# Editing a nanobody against a Vibrio S24 family peptidase

A phenylalanine on a helix, near strands rich in leucine and isoleucine, marks this site on the target, an S24 family peptidase from Vibrio. The binder is a nanobody. Every structure and outcome here is computed, not measured.

Target sequence: SAGGGFINEDGESIMVSSHFLPLLNSVRVETLIALRVHGDSMEPAISDEGIVFIDTADKKIIDGKVYVYKQADVLRVKRLEYSVNGLVIKSFNDRYSDERISKKDFDDFCVIGRVIYSINKL

Starting nanobody: EVQLVESGGGVVQPGGSLRLSCAASGSFFGILNGAWYRQAPGKQRELVALIINAIITDSADSVKGRFTISRVNAKDTVYLQMNSLRPEDTALYYCYMKLLLRRGVDRYWGQGTLVTVSS

The predicted pose of the binder on its target:
């Protein structure tokens, strides 16, 4: 199965002012979310335990871009692209196979937003 | 069916402290963002403090160093610790959350809790 899920985490936040991360100035705070990635399916581009920043206003699928989506009760971070018969879900890590979703299964699938930045953990 | 319930407001002397709590209940998968806003009479509602997941926090310049937002995900609760309170902090304080639901993400507001700072 694909990795890169979101976990509801307890713990101390990274005490970082939004002014400290000026790269976020171009994205409205009201549309921004952040998630910790678990798993290696998006390595090397997005590391296990890395952080992704998501623009929830940007839900239109553009082939090859990275999105967070909800499928059933699981959040995942993957590349998405259209195919003739639906959608292809791709990992960056080539040890993981592409997944295909037919149009009839789209009701279980919900794009949360596009990943616009990541911070990798070494 | 999601509800946000604020508590912890009240009357306090200048220099005092209060801790506001906001508990989420209902059907959801987790808190994505939490925030506190305030609105004084005749003024626009303003963001006071924001927590994005358990990763990033920030606060308005007018309260920086005095107010701290935090959350305890196991209790579905976001907090605002308010120290060194001043009369200008008097306002109705509103909890805001962005929650992960079965069919996406949605925003929720509490009904507000009044904070009065007076001598």
């Amino acid at each position: 199965s694909a990795g890169g899920g979101f976990i509801n985490e307890d713990g101390e936040s990274i005490m970082v002012s939004s002014h400290f991360l000026p790269l976020l100035n171009s994205v409205r705070v009201e549309t921004l979310i952040a998630l910790r990635v678990h798993g290696d399916s998006m390595e090397p581009a997005i590391s296990d335990e890395g952080i992704v920043f998501i623009d929830t206003a940007d839900k239109k699928i553009i082939d090859g871009k990275v999105y967070v989506y909800k499928q059933a009760d699981v959040l995942r971070v993957k590349r998405l692209e259209y195919s003739v018969n639906g959608l292809v879900i791709k990992s960056f890590n080539d040890r993981y196979s592409d997944e295909r979703i037919s149009k009839k299964d789209f009701d279980d699938f919900c794009v949360i937003g596009r990943v616009i930045y990541s911070i990798n953990k070494l | 069916e999601v509800q946000l319930v604020e508590s912890g407001g009240g009357v306090v002397q200048p220099g005092g402290s209060l801790r506001l709590s906001c508990a989420a209940s209902g059907s959801f998968f987790g808190i994505l963002n939490g925030a506190w806003y305030r609105q004084a009479p005749g003024k626009q509602r303003e963001l006071v403090a924001l927590i994005i997941n358990a990763i990033i926090t920030d606060s308005a310049d007018s309260v920086k160093g005095r107010f701290t937002i935090s959350r305890v995900n196991a209790k579905d609760t976001v907090y605002l610790q308010m120290n060194s309170l001043r009369p200008e902090d008097t306002a109705l304080y509103y909890c805001y959350m962005k929650l992960l639901l079965r069919r996406g993400v949605d925003r929720y507001w509490g009904q507000g809790t009044l904070v009065t700072v007076s001598s």

Numbering runs sequentially along each chain rather than by an antibody scheme. Residues belong to the binder unless called the target's, and CDR1, CDR2 and CDR3 are its binding loops. Each step edits the running best, initially the starting design.

## Step 1: Thr57 to Ser, Lys98 to Asn, Arg103 to Tyr, Gly104 to Ser

In CDR3, Lys98 hydrogen-bonds to the backbone of target Glu30. The other three residues only graze the target. Could these edits cost the binder some grip?

Result: Yes, the predicted grip loosens, and the starting design stays. No reliable pose emerges to explain why.

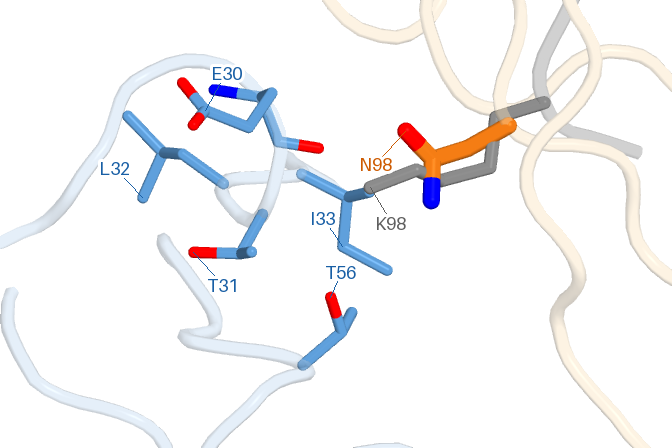
Lys98 to Asn near target Glu30 and Thr31, with the old side chain gray, the new one orange and target residues blue. The close-ups each come from a single predicted structure, whose polar contacts are dashed; only those that persist from model to model count as bonds in the text.

## Step 2: Ile51 to Thr, Asn53 to Val, Thr57 to Ile, Leu101 to Asp

Asn53 in CDR2 hydrogen-bonds to the backbone of target Ala34, while the others make glancing contact. Do the edits undermine what the running best does well?

Result: Yes, they badly undermine predicted binding. Valine's side chain cannot hydrogen-bond, but the pose is too uncertain to blame that.

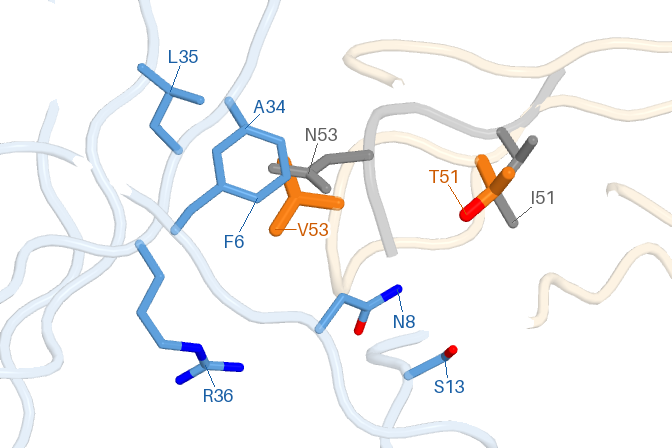
Asn53 to Val and Ile51 to Thr, with target Ser13 and Ala34.

## Step 3: Asn33 to Lys, Ile55 to Val

Consider Asn33 in CDR1, bonded to the backbone of target Leu32, and Ile55 in CDR2, nestled against target Ala34, Leu35 and Ile51. Does editing them raise, lower or preserve binding?

Result: It lowers predicted binding sharply, leaving no dependable pose. The smaller valine may fill that nonpolar patch less well, or lysine's charge may be unwelcome.

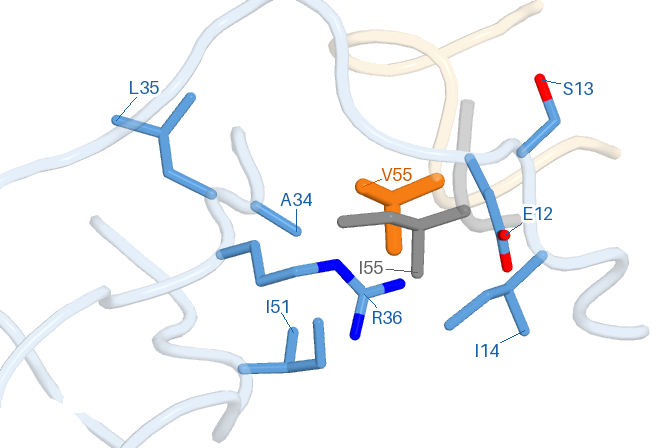
Ile55 to Val, with target Ala34, Leu35 and Ile51.

## Step 4: Leu32 to Ser, Ile56 to Asp, Thr57 to Tyr

Leu32 in CDR1 rests on target Ile33. In CDR2, Ile56 meets target Val16 and Phe53, and Thr57 skims a target loop. Should this variant count as a downgrade?

Result: Yes, a large predicted downgrade. Its placement is unclear, but polar side chains probably suit these oily surfaces poorly.

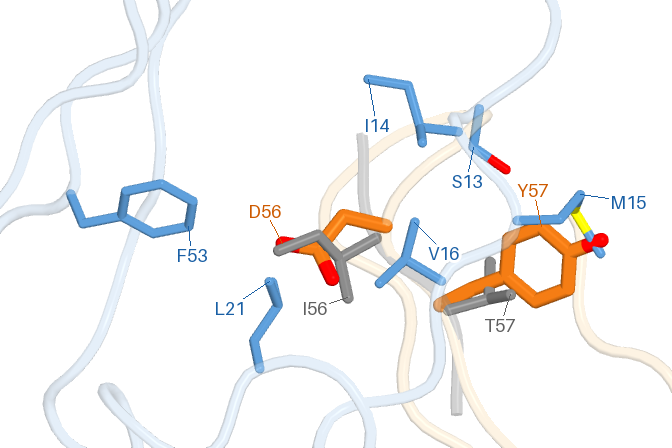
Ile56 to Asp and Thr57 to Tyr, laid onto the earlier pose beside target Val16 and Phe53.

## Step 5: Asn33 to Glu, Ile51 to Leu, Asp58 to Glu

Asn33 and CDR2's Asp58 bond to the target backbone at Leu32 and Ser18, respectively. Ile51 brushes target Ser13. Could the edits weaken the binder's hold?

Result: Yes, the predicted hold loosens greatly. No pose is trustworthy, though longer side chains might overshoot those backbone partners.

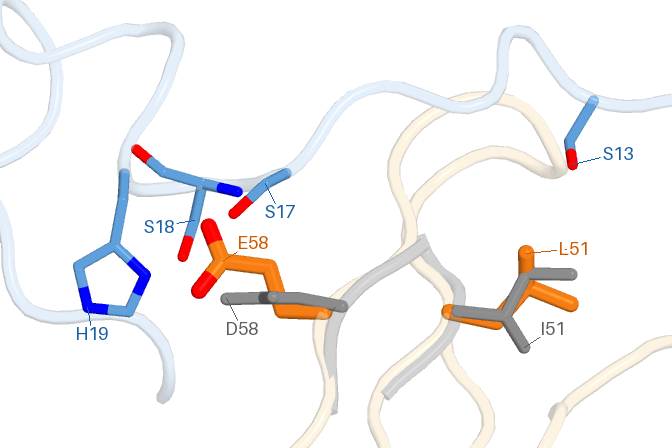
Asp58 to Glu and Ile51 to Leu, laid onto the earlier pose beside target Ser13 and Ser18.

## Step 6: Leu32 to Val, Ala54 to Ile

Leu32 leans on target Ile33, and Ala54 in CDR2 pairs backbones with target Ser13. Does this combination undermine the running best?

Result: Yes, severely, in the prediction. The binder finds no clear position, and the contacts leave the cause open.

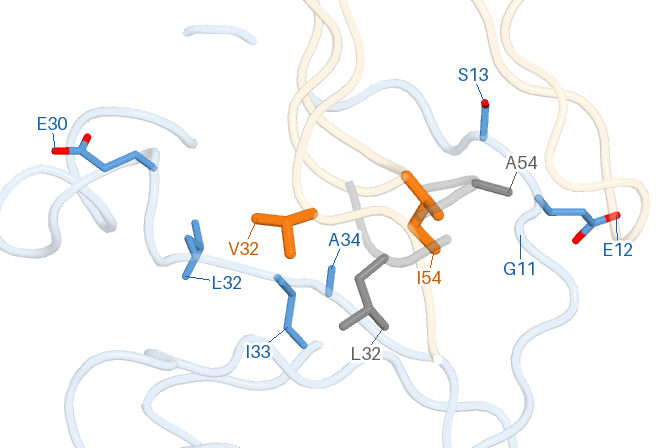
Ala54 to Ile and Leu32 to Val, with target Ser13 and Ile33.

## Step 7: Leu32 to Ser, Asn33 to Leu, Arg102 to Gly

Consider the CDR1 pair holding target Leu32 and Ile33, and Arg102 in CDR3, whose backbone bonds to target Lys70. Does binding rise, fall or hold with these edits?

Result: Predicted binding falls steeply, without a credible pose. Serine may again sacrifice nonpolar contact, although its effect is not isolated.

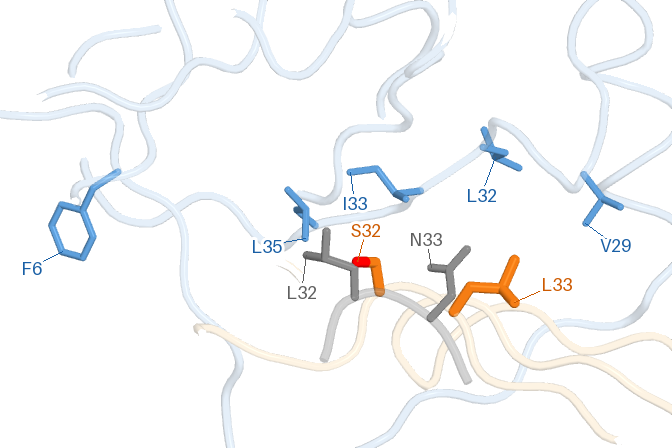
Binder Leu32 to Ser and Asn33 to Leu, with target Leu32 and Ile33.

## Step 8: Asn53 to Leu, Thr57 to Ala, Val105 to Pro

Asn53 bonds to target Ala34, Thr57 makes little contact, and Val105 in CDR3 sits against target Ile112. Is this variant a downgrade?

Result: Yes, a major computed downgrade. Proline could distort CDR3, but no settled pose confirms it.

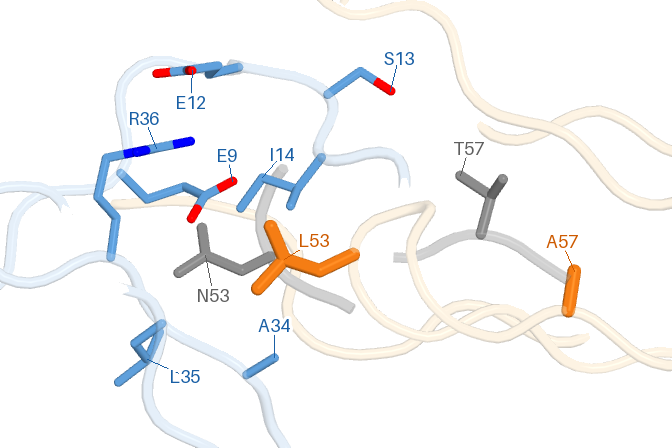
Asn53 to Leu and Thr57 to Ala, with target Ser13 and Ala34.

## Step 9: Ile52 to Leu, Thr57 to Ser

In CDR2, Ile52 lies against target Ile33 and Ala34, while Thr57 skims target Ser13 through Val16. Could these edits cost some grip?

Result: No, the predicted grip tightens, and both edits carry forward. Leu52 touches target Leu32, Ala34 and Phe53. Ser57 hydrogen-bonds to target Ser13 and pairs backbones with target Ile14 and Val16. Both edits remove a branch next to the backbone, which may let CDR2 settle closer.

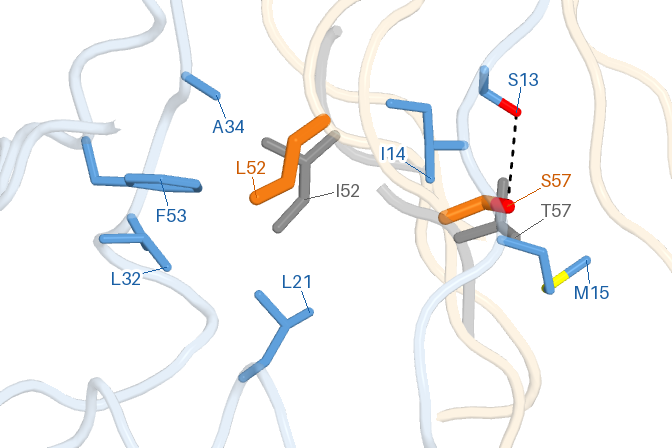
Ile52 to Leu and Thr57 to Ser, with target Ser13, Ile14, Leu32, Ala34 and Phe53.

## Step 10: Asn53 to Arg, Lys98 to Gly, Leu100 to Met

Asn53 and Lys98 bond to the target backbone, and Leu100 in CDR3 presses against target Lys70 and Leu75. Do the edits undermine the new running best?

Result: Yes, they deeply undermine modelled binding. With the pose unresolved, no single cause stands out.

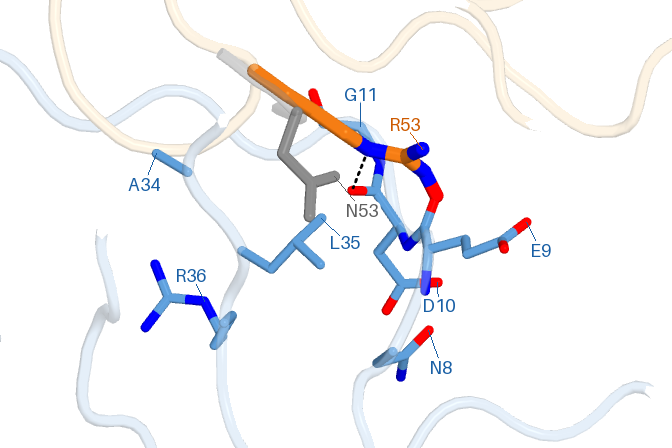
Asn53 to Arg, with target Ala34, Leu35 and Arg36.

## Step 11: Asn33 to Met, Ala54 to Glu, Lys98 to Leu

Consider Asn33 and Lys98, bonded to the backbones of target Leu32 and Glu30, and Ala54, now only grazing the target. Do these edits raise, lower or preserve binding?

Result: They raise predicted binding, and all three are kept. The pose shifts: Met33 and Tyr96 lie against target Glu30, Leu98 meets target Thr31, and Glu54 has no steady partner. Ile55 loses target Ala34 and Leu35, and Ser57 loses its bond to target Ser13. The new packing may outweigh those losses and the former backbone bonds.

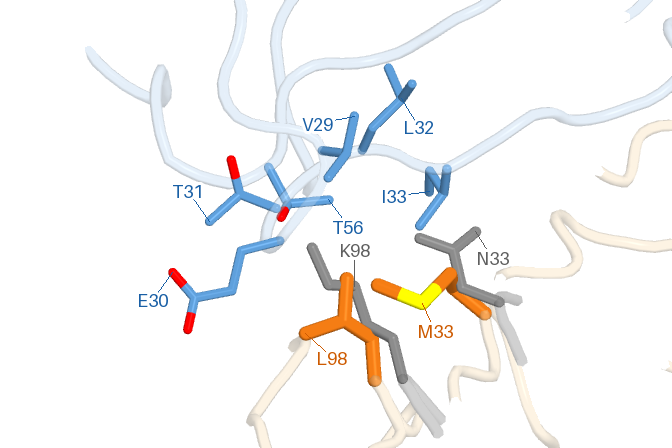
Lys98 to Leu and Asn33 to Met, with target Glu30 and Thr31.

## Step 12: Ile55 to Met, Leu98 to Val, Leu100 to Val, Arg102 to Val

Ile55 now brushes target Arg36. Leu98, Leu100 and Arg102 engage target Thr31, Leu75 and Lys70, respectively. Should we expect a downgrade?

Result: Yes, a large one is predicted. The pose is uncertain, but valines may fall short of surfaces the leucines reach.

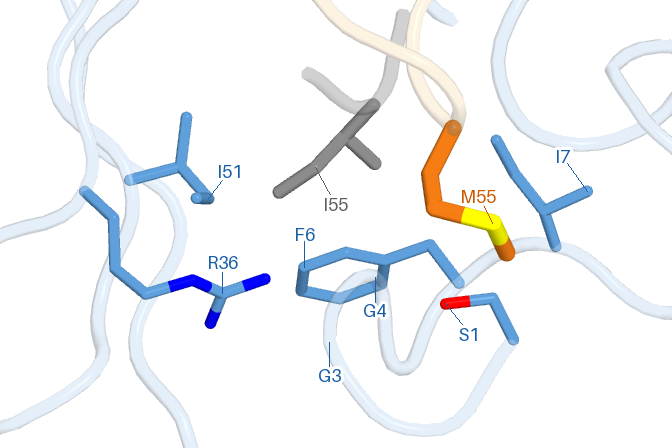
Ile55 to Met, laid onto the earlier pose beside target Arg36 and Ile51.

## Step 13: Asn53 to Ala, Leu100 to Val, Leu101 to Asp

Asn53 bonds to target Ala34, Leu100 contacts target Leu75, and Leu101 grazes target Lys70. Could the binder lose some grip?

Result: Yes, the predicted grip loosens greatly. Ala53 loses the hydrogen bond, Val100 misses target Leu75, and Arg102 no longer bonds to target Lys70. Asp101 forms no salt bridge with that lysine. New contacts from Ile55 to target Arg36 and from Ser57 to target Ile14 apparently cannot compensate.

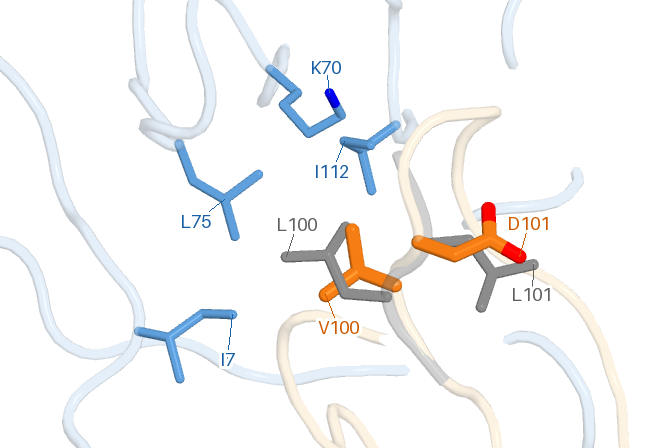
Leu100 to Val and Leu101 to Asp, with target Lys70 and Leu75.

## Step 14: Leu32 to Phe, Glu54 to Thr, Ile55 to His, Leu98 to Phe

Leu32 and Leu98 cover target Ile33 and Thr31, while Glu54 and Ile55 touch little. Do these edits undermine that fit?

Result: Yes, predicted binding suffers heavily. Three new rings may crowd the interface, though no reliable pose shows this.

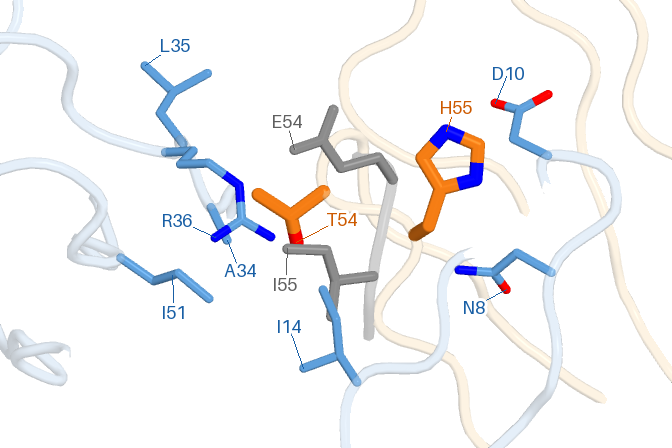
Ile55 to His and Glu54 to Thr, with target Ala34, Leu35 and Arg36.

## Step 15: Asn53 to Ser, Ile56 to Met, Leu99 to Ile, Leu101 to Gly

Consider Asn53, bonded to target Ala34, and Ile56, against target Val16, Phe20 and Phe53. The two CDR3 leucines make little or no contact. Does binding rise, fall or hold?

Result: Predicted binding rises, and all four edits carry forward. In a shifted pose, Ser53 gives up the bond and Met56 retains both phenylalanines. Leu50 trades target Val29 for target Phe20, Ile55 regains target Ala34, and framework Arg19 forms a salt bridge with target Glu12. Flexible methionine may ease this reseating, but no edit can claim sole credit.

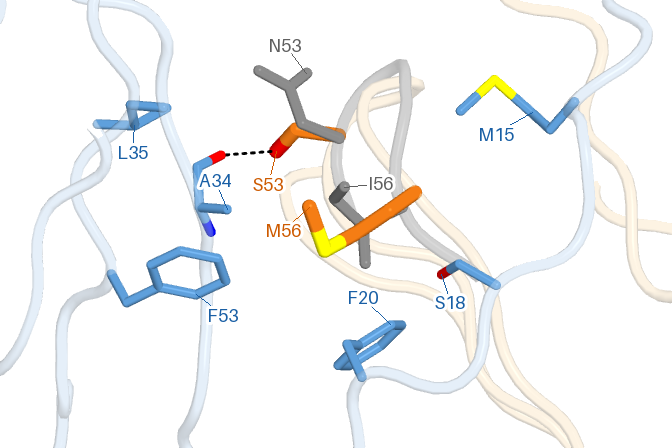
Ile56 to Met and Asn53 to Ser near target Phe20, Ala34 and Phe53, with the old binder laid onto the new pose.

## Step 16: Phe29 to Tyr, Leu32 to Val, Val105 to Ile

Phe29 in CDR1 lies along target Lys70 and Asp73, Leu32 meets target Ile33, and Val105 touches target Thr56 and Ile112. Is this variant a downgrade?

Result: Yes, a large predicted downgrade. Tyr29 hydrogen-bonds to target Asp73, Val32 keeps target Ile33, and Ile105 loses target Thr56. These modest changes hardly explain so large a drop.

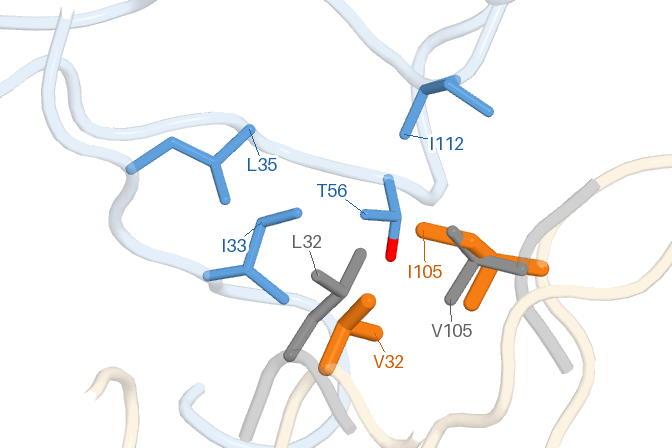
Val105 to Ile and Leu32 to Val, with target Ile33, Thr56 and Ile112.

## Step 17: Ser57 to Ile, Gly104 to Met

Ser57 now pairs backbones with target Ser18, and Gly104 in CDR3 skims target Cys110 and Ile112. Could larger side chains cost some grip?

Result: Yes, the predicted grip loosens. Ile57 meets target Ser18 and Leu21, and CDR1 gains contacts as the pose shifts. However, Arg19 loses its salt bridge and Leu50 leaves target Phe20 and Leu21, probably a poor trade.

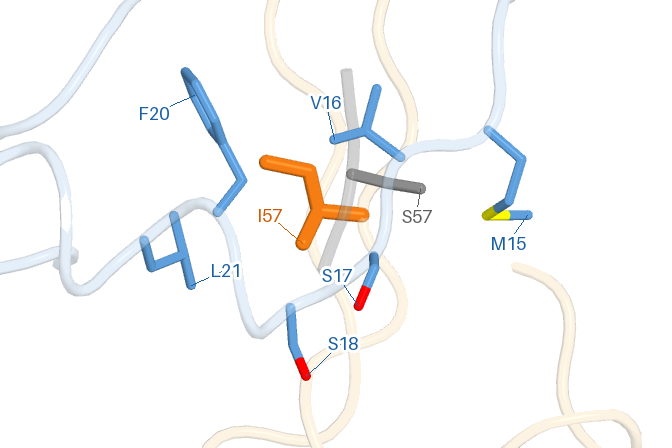
Ser57 to Ile, with target Ser18, Phe20 and Leu21.

## Step 18: Asp58 to Glu, Tyr96 to Asp

Asp58 hydrogen-bonds to the backbone of target Phe20 and Leu21. Tyr96 in CDR3 rests on target Glu30 and bonds to its backbone. Do the edits undermine the running best?

Result: Yes, predicted binding is far weaker, with no convincing pose. Glutamate may be too long for the helix contact, and Asp96 may repel target Glu30.

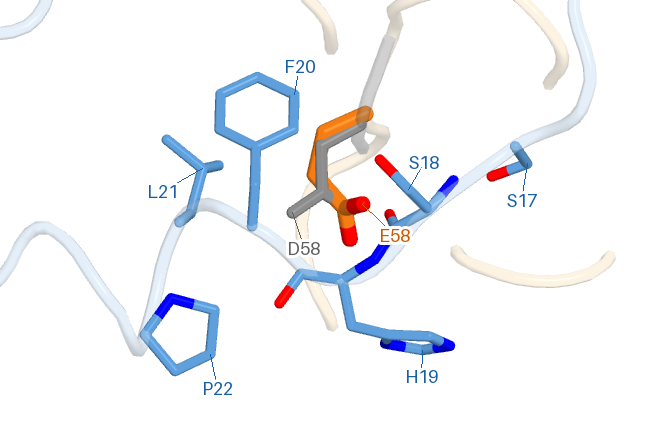
Asp58 to Glu, laid onto the earlier pose beside target His19, Phe20 and Leu21.

## The overall best and what this target wants

The design from step 15, which also carries the edits of steps 9 and 11, is the overall best. It is predicted to bind far better than the start, with a confidently modelled interface.

Final nanobody: EVQLVESGGGVVQPGGSLRLSCAASGSFFGILMGAWYRQAPGKQRELVALILSEIMSDSADSVKGRFTISRVNAKDTVYLQMNSLRPEDTALYYCYMLILGRRGVDRYWGQGTLVTVSS

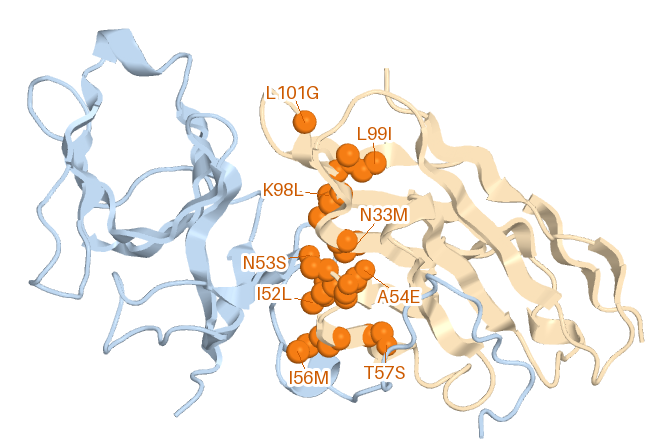
The final complex, with the target pale blue, the binder pale orange and side chains that differ from the start as orange spheres.

The predictions favor nonpolar side chains of the right shape. Leu50, Leu52 and Met56 gather around target Phe20, the latter two also reaching target Phe53. Leu32 and Ile55 cover the target strand from Ile33 to Leu35, while Met33 and Leu98 meet target Glu30 and Thr31. Phe29 and Leu100 flank target Lys70, and Val105 covers target Ile112.

Around this core, they favor polar anchors: a small serine at 57, Asp58 and Tyr96 bonded to target backbone, and Arg19 paired with target Glu12.

They disfavor variants that replace Leu32 or Ile55, shorten Leu100, lengthen Asp58, put bulk at 57, or put aspartate at 56 or 96. Because every step combines edits, these are cautions rather than verdicts on single residues.